The target is a nuclear transport factor 2 family protein.

Target sequence: MSTLAMLLAVAGATSPAADPATIAAIEATCHDYVDGQLEADPQRVARSLHPDLAKRAVLGDTPDERLGLRRMSKEELVSLTKQGALKTPKDQWNRRCTVLDVTGNAASVRLETPWFVDYFHMGRFDQRWVIVNALWYPKPKAL

Starting binder sequence: SEAKKLKEEIIKTLKEAQAIVWEKISEAANNEDSGISDEEMPALWELFYDLSDEIFAIDKIPV

Predicted starting complex, target first:
Amino acid sequence: MSTLAMLLAVAGATSPAADPATIAAIEATCHDYVDGQLEADPQRVARSLHPDLAKRAVLGDTPDERLGLRRMSKEELVSLTKQGALKTPKDQWNRRCTVLDVTGNAASVRLETPWFVDYFHMGRFDQRWVIVNALWYPKPKAL
Amino acid sequence: SEAKKLKEEIIKTLKEAQAIVWEKISEAANNEDSGISDEEMPALWELFYDLSDEIFAIDKIPV
């Protein structure tokens, strides 16, 4: 008849989709992707990415949906990182990785930065999680 | 070589232009008074990546 015991019973179970070690590994890949770009570390970015990465954004508003979709390959993103194109002082990173769901060797992840939001699909290959798909958009200003 | 110097100068110029675009994107993302609207942001990102495409293509020219 303890009030504390009733409160603990209502706290609910953790998500059955993933254990903490799996979540941490997925978050590490998300951080390699974003932090690698912000610190201009192309090796860090490259290890976060599948060779067949499909990175896309809907940047064009056009009836021709092929023209409205911006695409980027792994090689292009690694090159952009080498160039230091997004290099930013660490105190401005303010980024957050959120694991949305995990099923076997597949995961869905949301990356939020001050500048954009990425939605990832990650896969686990040989004990490593890597980004297979990324769909992103510029982050709207908050009011 | 003269061709290598020209390639390096062109890439440097494109990177400087891209840094200007990145500065504007960052200003808009971090400052509500930037004067750049949410509707304008996709065009700035398109320009940013168009510059990346040119740098990437030029960097591959063998000299």

All structures and binding changes here come from a model's predictions, not from measurement.

Problem: Binder I55, on helix 2, rests against target Q83. What does I55L do?

Solution: The edit is predicted to be neutral and is not kept. Leucine, similarly sized and nonpolar, still meets target Q83.

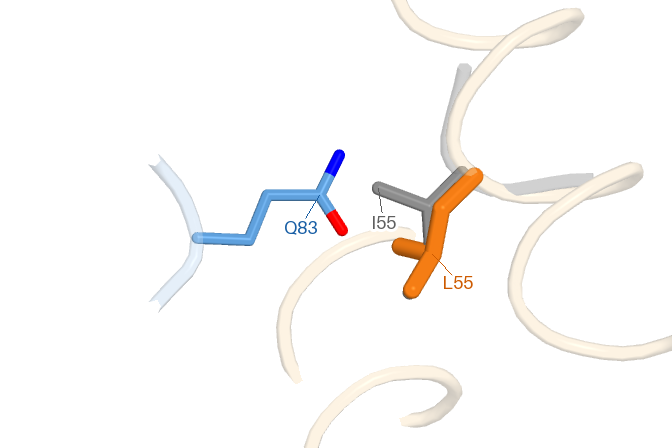
I55L beside target Q83, with the old side chain gray, the new one orange and target residues blue. Only one of the repeated predictions is pictured each time, with dashes for its possible hydrogen bonds; the text goes by what most predictions agree on, which may be fewer bonds.

Problem: On binder helix 2, E46 touches target L59 and forms a salt bridge with R70, while F48 contacts target A85 and L86. How does E46Y+F48W fare?

Solution: Predicted affinity is about the same, so the starting design stays. Y46 lies against target L59 and R70, and W48 reaches target M72, L80 and L86. Added aromatic contact may offset the lost salt bridge.

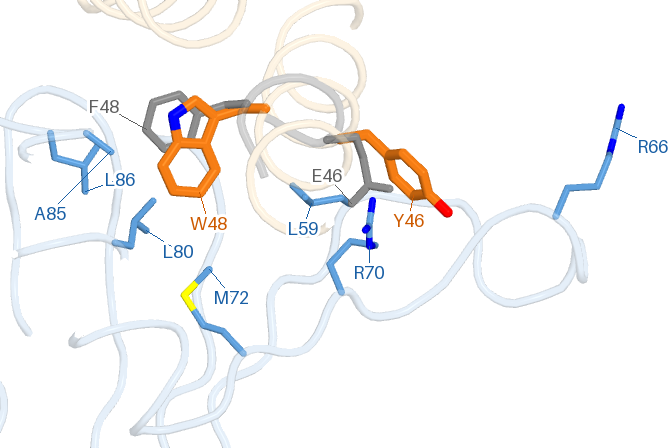
E46Y+F48W with target L59, R70, M72, L80 and L86.

Problem: Binder loop residue E32 grazes target K141 to L143, and I36 makes a backbone hydrogen bond to K141. On helix 2, D38 contacts target P140 and K141, and M41 skims P138. What follows from E32Q+I36V+D38S+M41E?

Solution: Predicted binding is weaker. V36 keeps its bond and E41 meets target P138, but S38 loses the aspartate's hold on target P140 and K141, one possible cost among these edits.

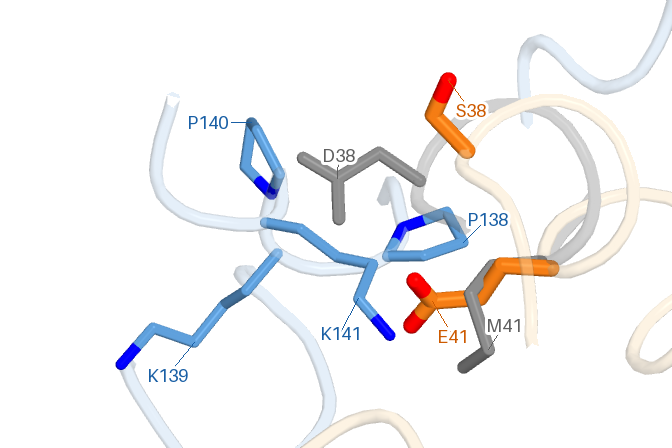
D38S and M41E near target P138 to K141.

Problem: Binder A29, on helix 1, touches target W115. W45 contacts target L86, F116, W136 and P138, E46 pairs with target R70, and Y49 meets target R70, M72, L80 and W136. What about A29F+W45Q+E46H+Y49E?

Solution: This candidate is far less likely to bind, by the model, which cannot place it reliably. Replacing aromatics with polar side chains probably strips away nonpolar contact, though no edit is isolated.

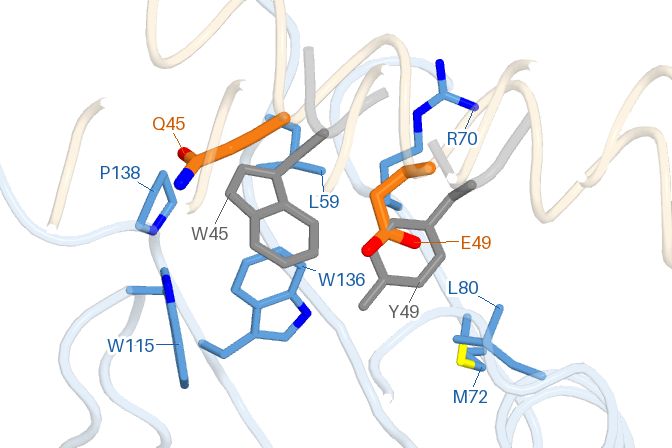
W45Q and Y49E with target R70, M72, L80, W136 and P138.

Problem: Neither binder I11, on helix 1, nor loop residue P62 steadily touches the target. Does I11M+P62E matter?

Solution: It outperforms the start in silico and becomes the best design so far. Neither new residue makes steady contact. Binder K15 gains a hydrogen bond to target Q83, but the contacts offer no clear explanation.

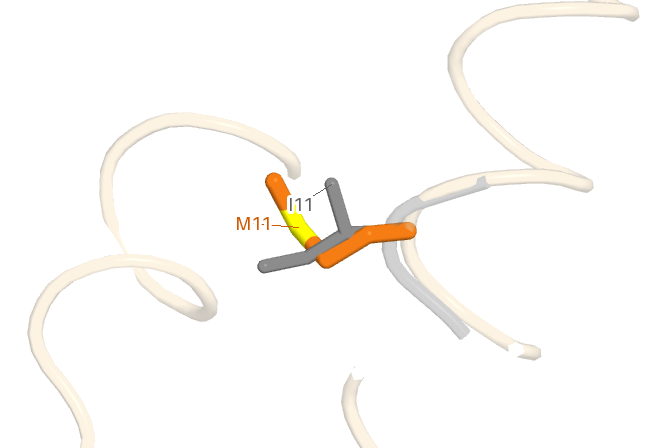
I11M, with no target residue close enough to draw.

Problem: On binder helix 1, K15 bonds to target Q83 and Q18 brushes L80 and A85. On helix 2, P42 touches target L59, and Y49 touches R70, M72 and W136. How does K15R+Q18I+P42R+Y49F compare?

Solution: Predicted affinity is higher, and all these edits carry forward. R15 keeps the bond to target Q83, I18 settles against target A85, R42 bonds to the target L59 backbone, and F49 contacts target L59, R70 and W136. Binder M11 now reaches target Q83, and binder A28 forms a backbone hydrogen bond with target A142. A better nonpolar fit may contribute, but the credit cannot be divided.

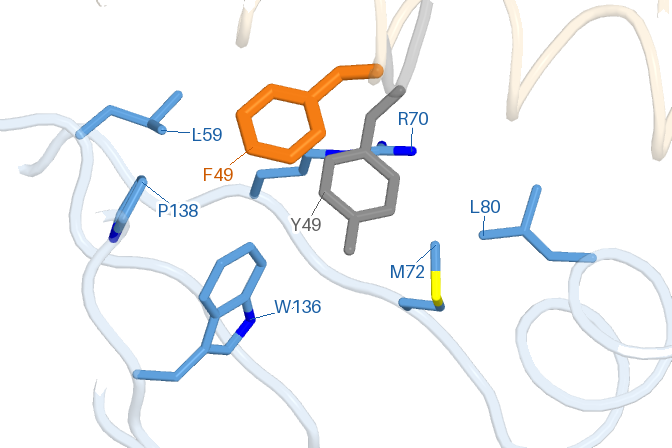
Y49F among target L59, R70, M72 and W136.

Problem: Binder R15 bonds to target Q83. Along helix 2, S52 touches target L80, D53 forms a salt bridge with R70, and F56 lies across target E75, E76 and S79. What does R15M+S52Y+D53Y+F56L bring?

Solution: Predicted binding is much weaker. Y52 adds contact with target M72 and Y53 bonds to the target R71 backbone, but L56 retains only target E76. The hydrogen bond at binder 15 and the salt bridge at 53 vanish, and these losses plausibly outweigh the gains.

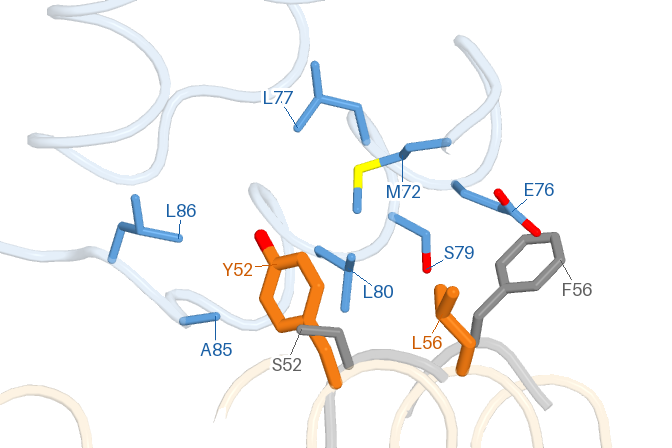
S52Y and F56L with target M72, E76, S79 and L80.

Problem: Binder A28 bonds to target A142, D38 grazes target P140 and K141, and F48 touches target L86. Binder D59, on helix 2, bonds to target S79 and pairs with K82. What is the effect of A28S+D38F+F48E+D59E?

Solution: The combination is predicted to be strongly deleterious, and its placement is uncertain. A charge beside nonpolar target L86 is a plausible cause, though the other edits may contribute.

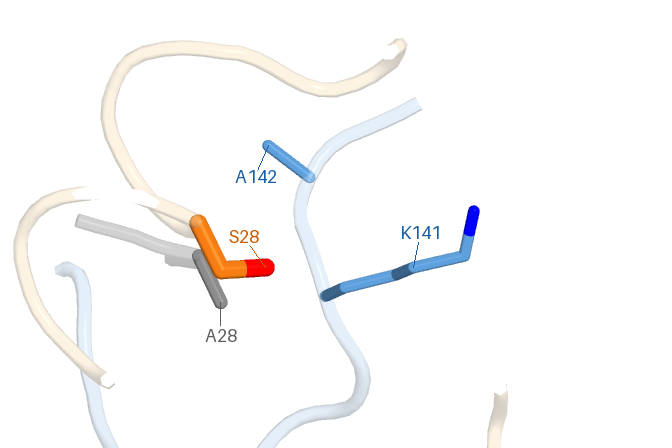
A28S near target K141 and A142, with the variant laid onto the earlier design's pose.

Problem: Binder D38 only skims target P140 and K141. What happens with D38R alone?

Solution: Predicted binding is essentially unchanged, and the edit is dropped. R38 forms a salt bridge with target D61, perhaps too exposed to water to add much.

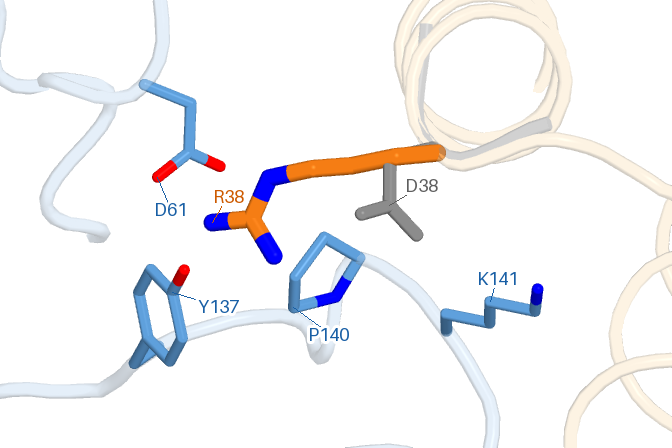
D38R with target D61, P140 and K141.

Problem: Binder M11 rests on target Q83, and the I36 backbone bonds to target K141. How does M11I+I36V perform?

Solution: It underperforms by a wide margin in silico. Binder I11 and R15 lose touch with target Q83, V36 merely grazes target K141, and binder A28 loses its bond to target A142. These modest substitutions seem to loosen separate parts of the interface.

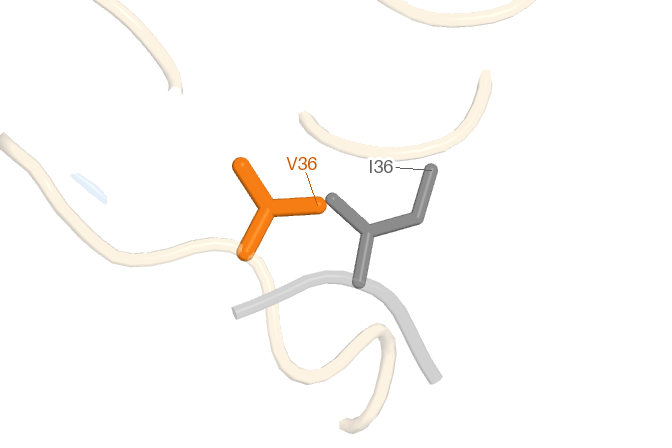
I36V, with no target residue near enough to show.

Problem: Binder S52 sits against target L80. What does S52M change?

Solution: Predicted affinity is lower. Methionine touches target M72 as well as L80, so lost contact is not the explanation. The space may suit a smaller side chain.

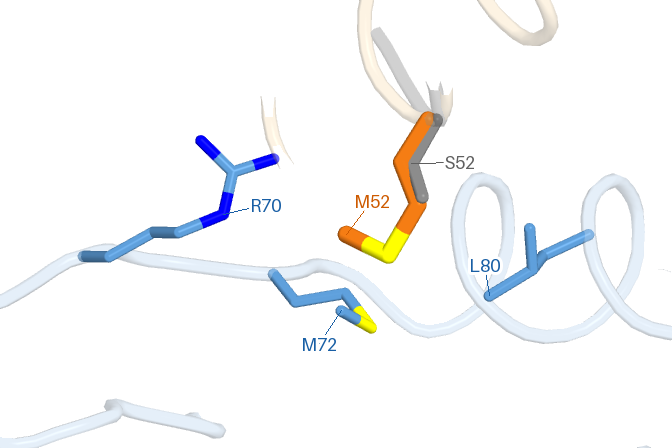
S52M with target R70, M72 and L80.

Problem: Binder E32, in the loop between the helices, contacts target L143. What comes of E32P?

Solution: The edit is predicted to be beneficial and joins the best design so far. P32 lies against target A142 and L143, and binder D38 now rests on target K141. Proline's nonpolar ring probably suits these neighbors, and it may also stiffen the loop.

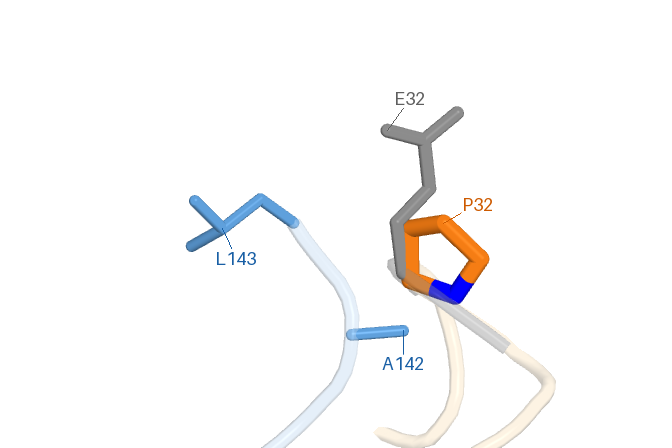
E32P beside target A142 and L143.

Problem: Binder loop residue S34 has no steady partner, while D38 touches target K141. How does S34D+D38R do?

Solution: The candidate is less likely to bind, by the model. D34 skims target K141 and R38 meets target P140, but binder A28 loses target A142 and binder P32 loses target L143. Since D38R was neutral on an earlier design, S34D is the likelier cause.

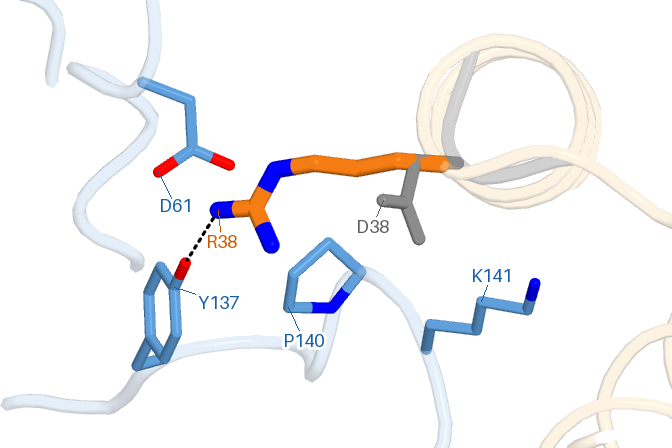
D38R near target D61, P140 and K141.

Problem: Binder S34 lacks steady contact, and S52 touches target L80. What is the result of S34D+S52M?

Solution: Predicted binding is far weaker. D34 forms a salt bridge with target K141 and M52 again reaches target M72, yet binder A28 and P32 let go of target A142 and L143. A shifted loop may compound the cost of methionine.

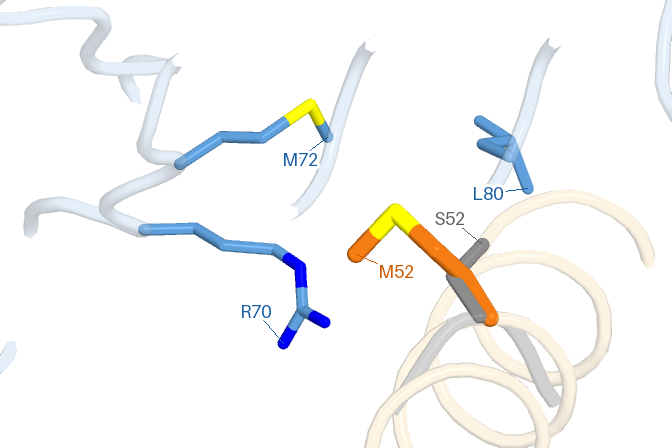
S52M among target R70, M72 and L80.

Problem: Binder W22, on helix 1, lies against target L86 and W115 and hydrogen bonds to target T88 and the L86 backbone. What does W22K do?

Solution: It underperforms in silico. K22 still touches target L86 and W115 and makes a backbone bond to W115, but the tryptophan's hydrogen bonds disappear, as does the one from binder S26 to target W115. A flexible chain probably substitutes poorly for the broad ring.

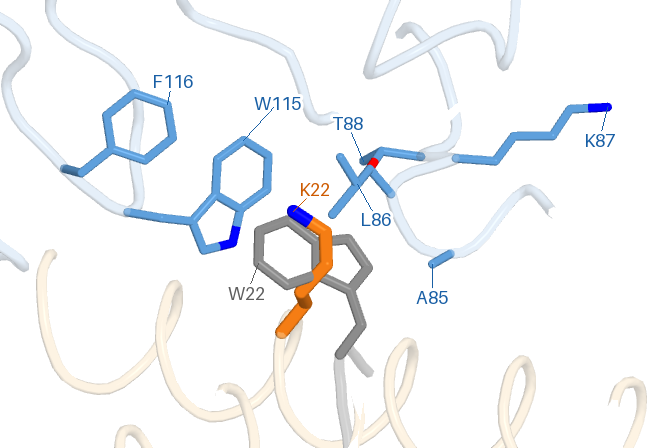
W22K with target L86, T88 and W115.

Problem: Binder S34 makes no lasting target contact. How does S34D fare by itself?

Solution: Predicted affinity drops. D34 only brushes target K141, while binder A28 again loses target A142 and binder P32 loses target L143. These losses recur in every candidate carrying D34, suggesting that aspartate disturbs the loop's fit.

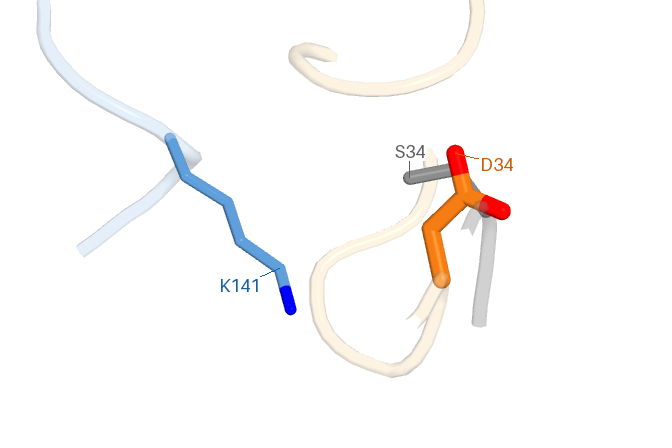
S34D beside target K141.

Problem: Binder W22 contacts target L86, T88 and W115. What about the nonpolar replacement W22L?

Solution: It is predicted to be strongly deleterious. Like lysine, L22 touches target L86 and W115 but lacks the tryptophan's hydrogen bonds. Binder R15 also loses its bond to target Q83. Nonpolar character alone appears insufficient here.

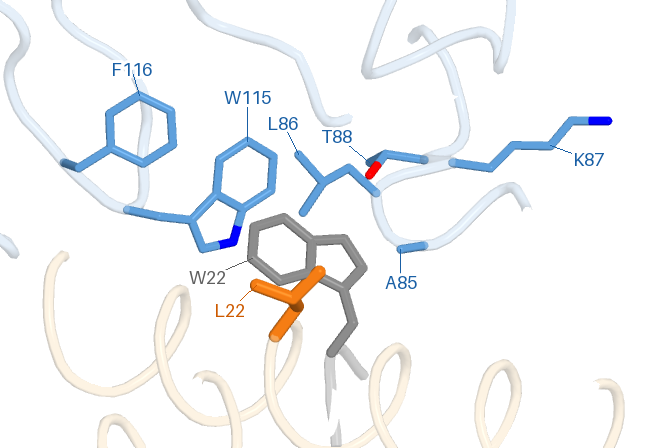
W22L with target L86, T88 and W115.

The best design overall carries I11M+K15R+Q18I+E32P+P42R+Y49F+P62E. Its predicted binding is far stronger than the start's, and its modelled interface is confident.

Final binder sequence: SEAKKLKEEIMKTLREAIAIVWEKISEAANNPDSGISDEEMRALWELFFDLSDEIFAIDKIEV

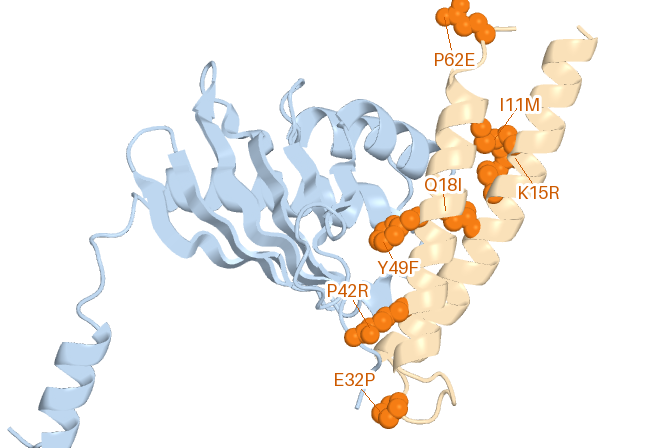
The final complex, with the target pale blue, the binder pale orange and side chains that differ from the start as orange spheres.

The predictions favor an aromatic center: binder W22 against target L86, T88 and W115, W45 against target W115, W136 and P138, F48 against target L86, and F49 against target L59, R70 and W136. Only W22 is tested alone, and it appears to need both its ring and its hydrogen bonding.

Around that center, the favored design places binder M11 and R15 at target Q83, nonpolar I18 at target A85, and aromatic F56 across target E75, E76 and S79. Acidic binder D53 and D59 pair with target R70 and K82. Evidence for these comes from combined edits. Proline at binder 32 helps on its own, lying against target A142 and L143 near the backbone bond from binder A28.

Binder positions 38 and 55 tolerate arginine and leucine, respectively. The predictions disfavor replacing W22, enlarging S52 or putting aspartate at 34. Less certainly, they disfavor valine at 36 and polar replacements for the central aromatics. An added salt bridge or contact does not by itself raise predicted affinity.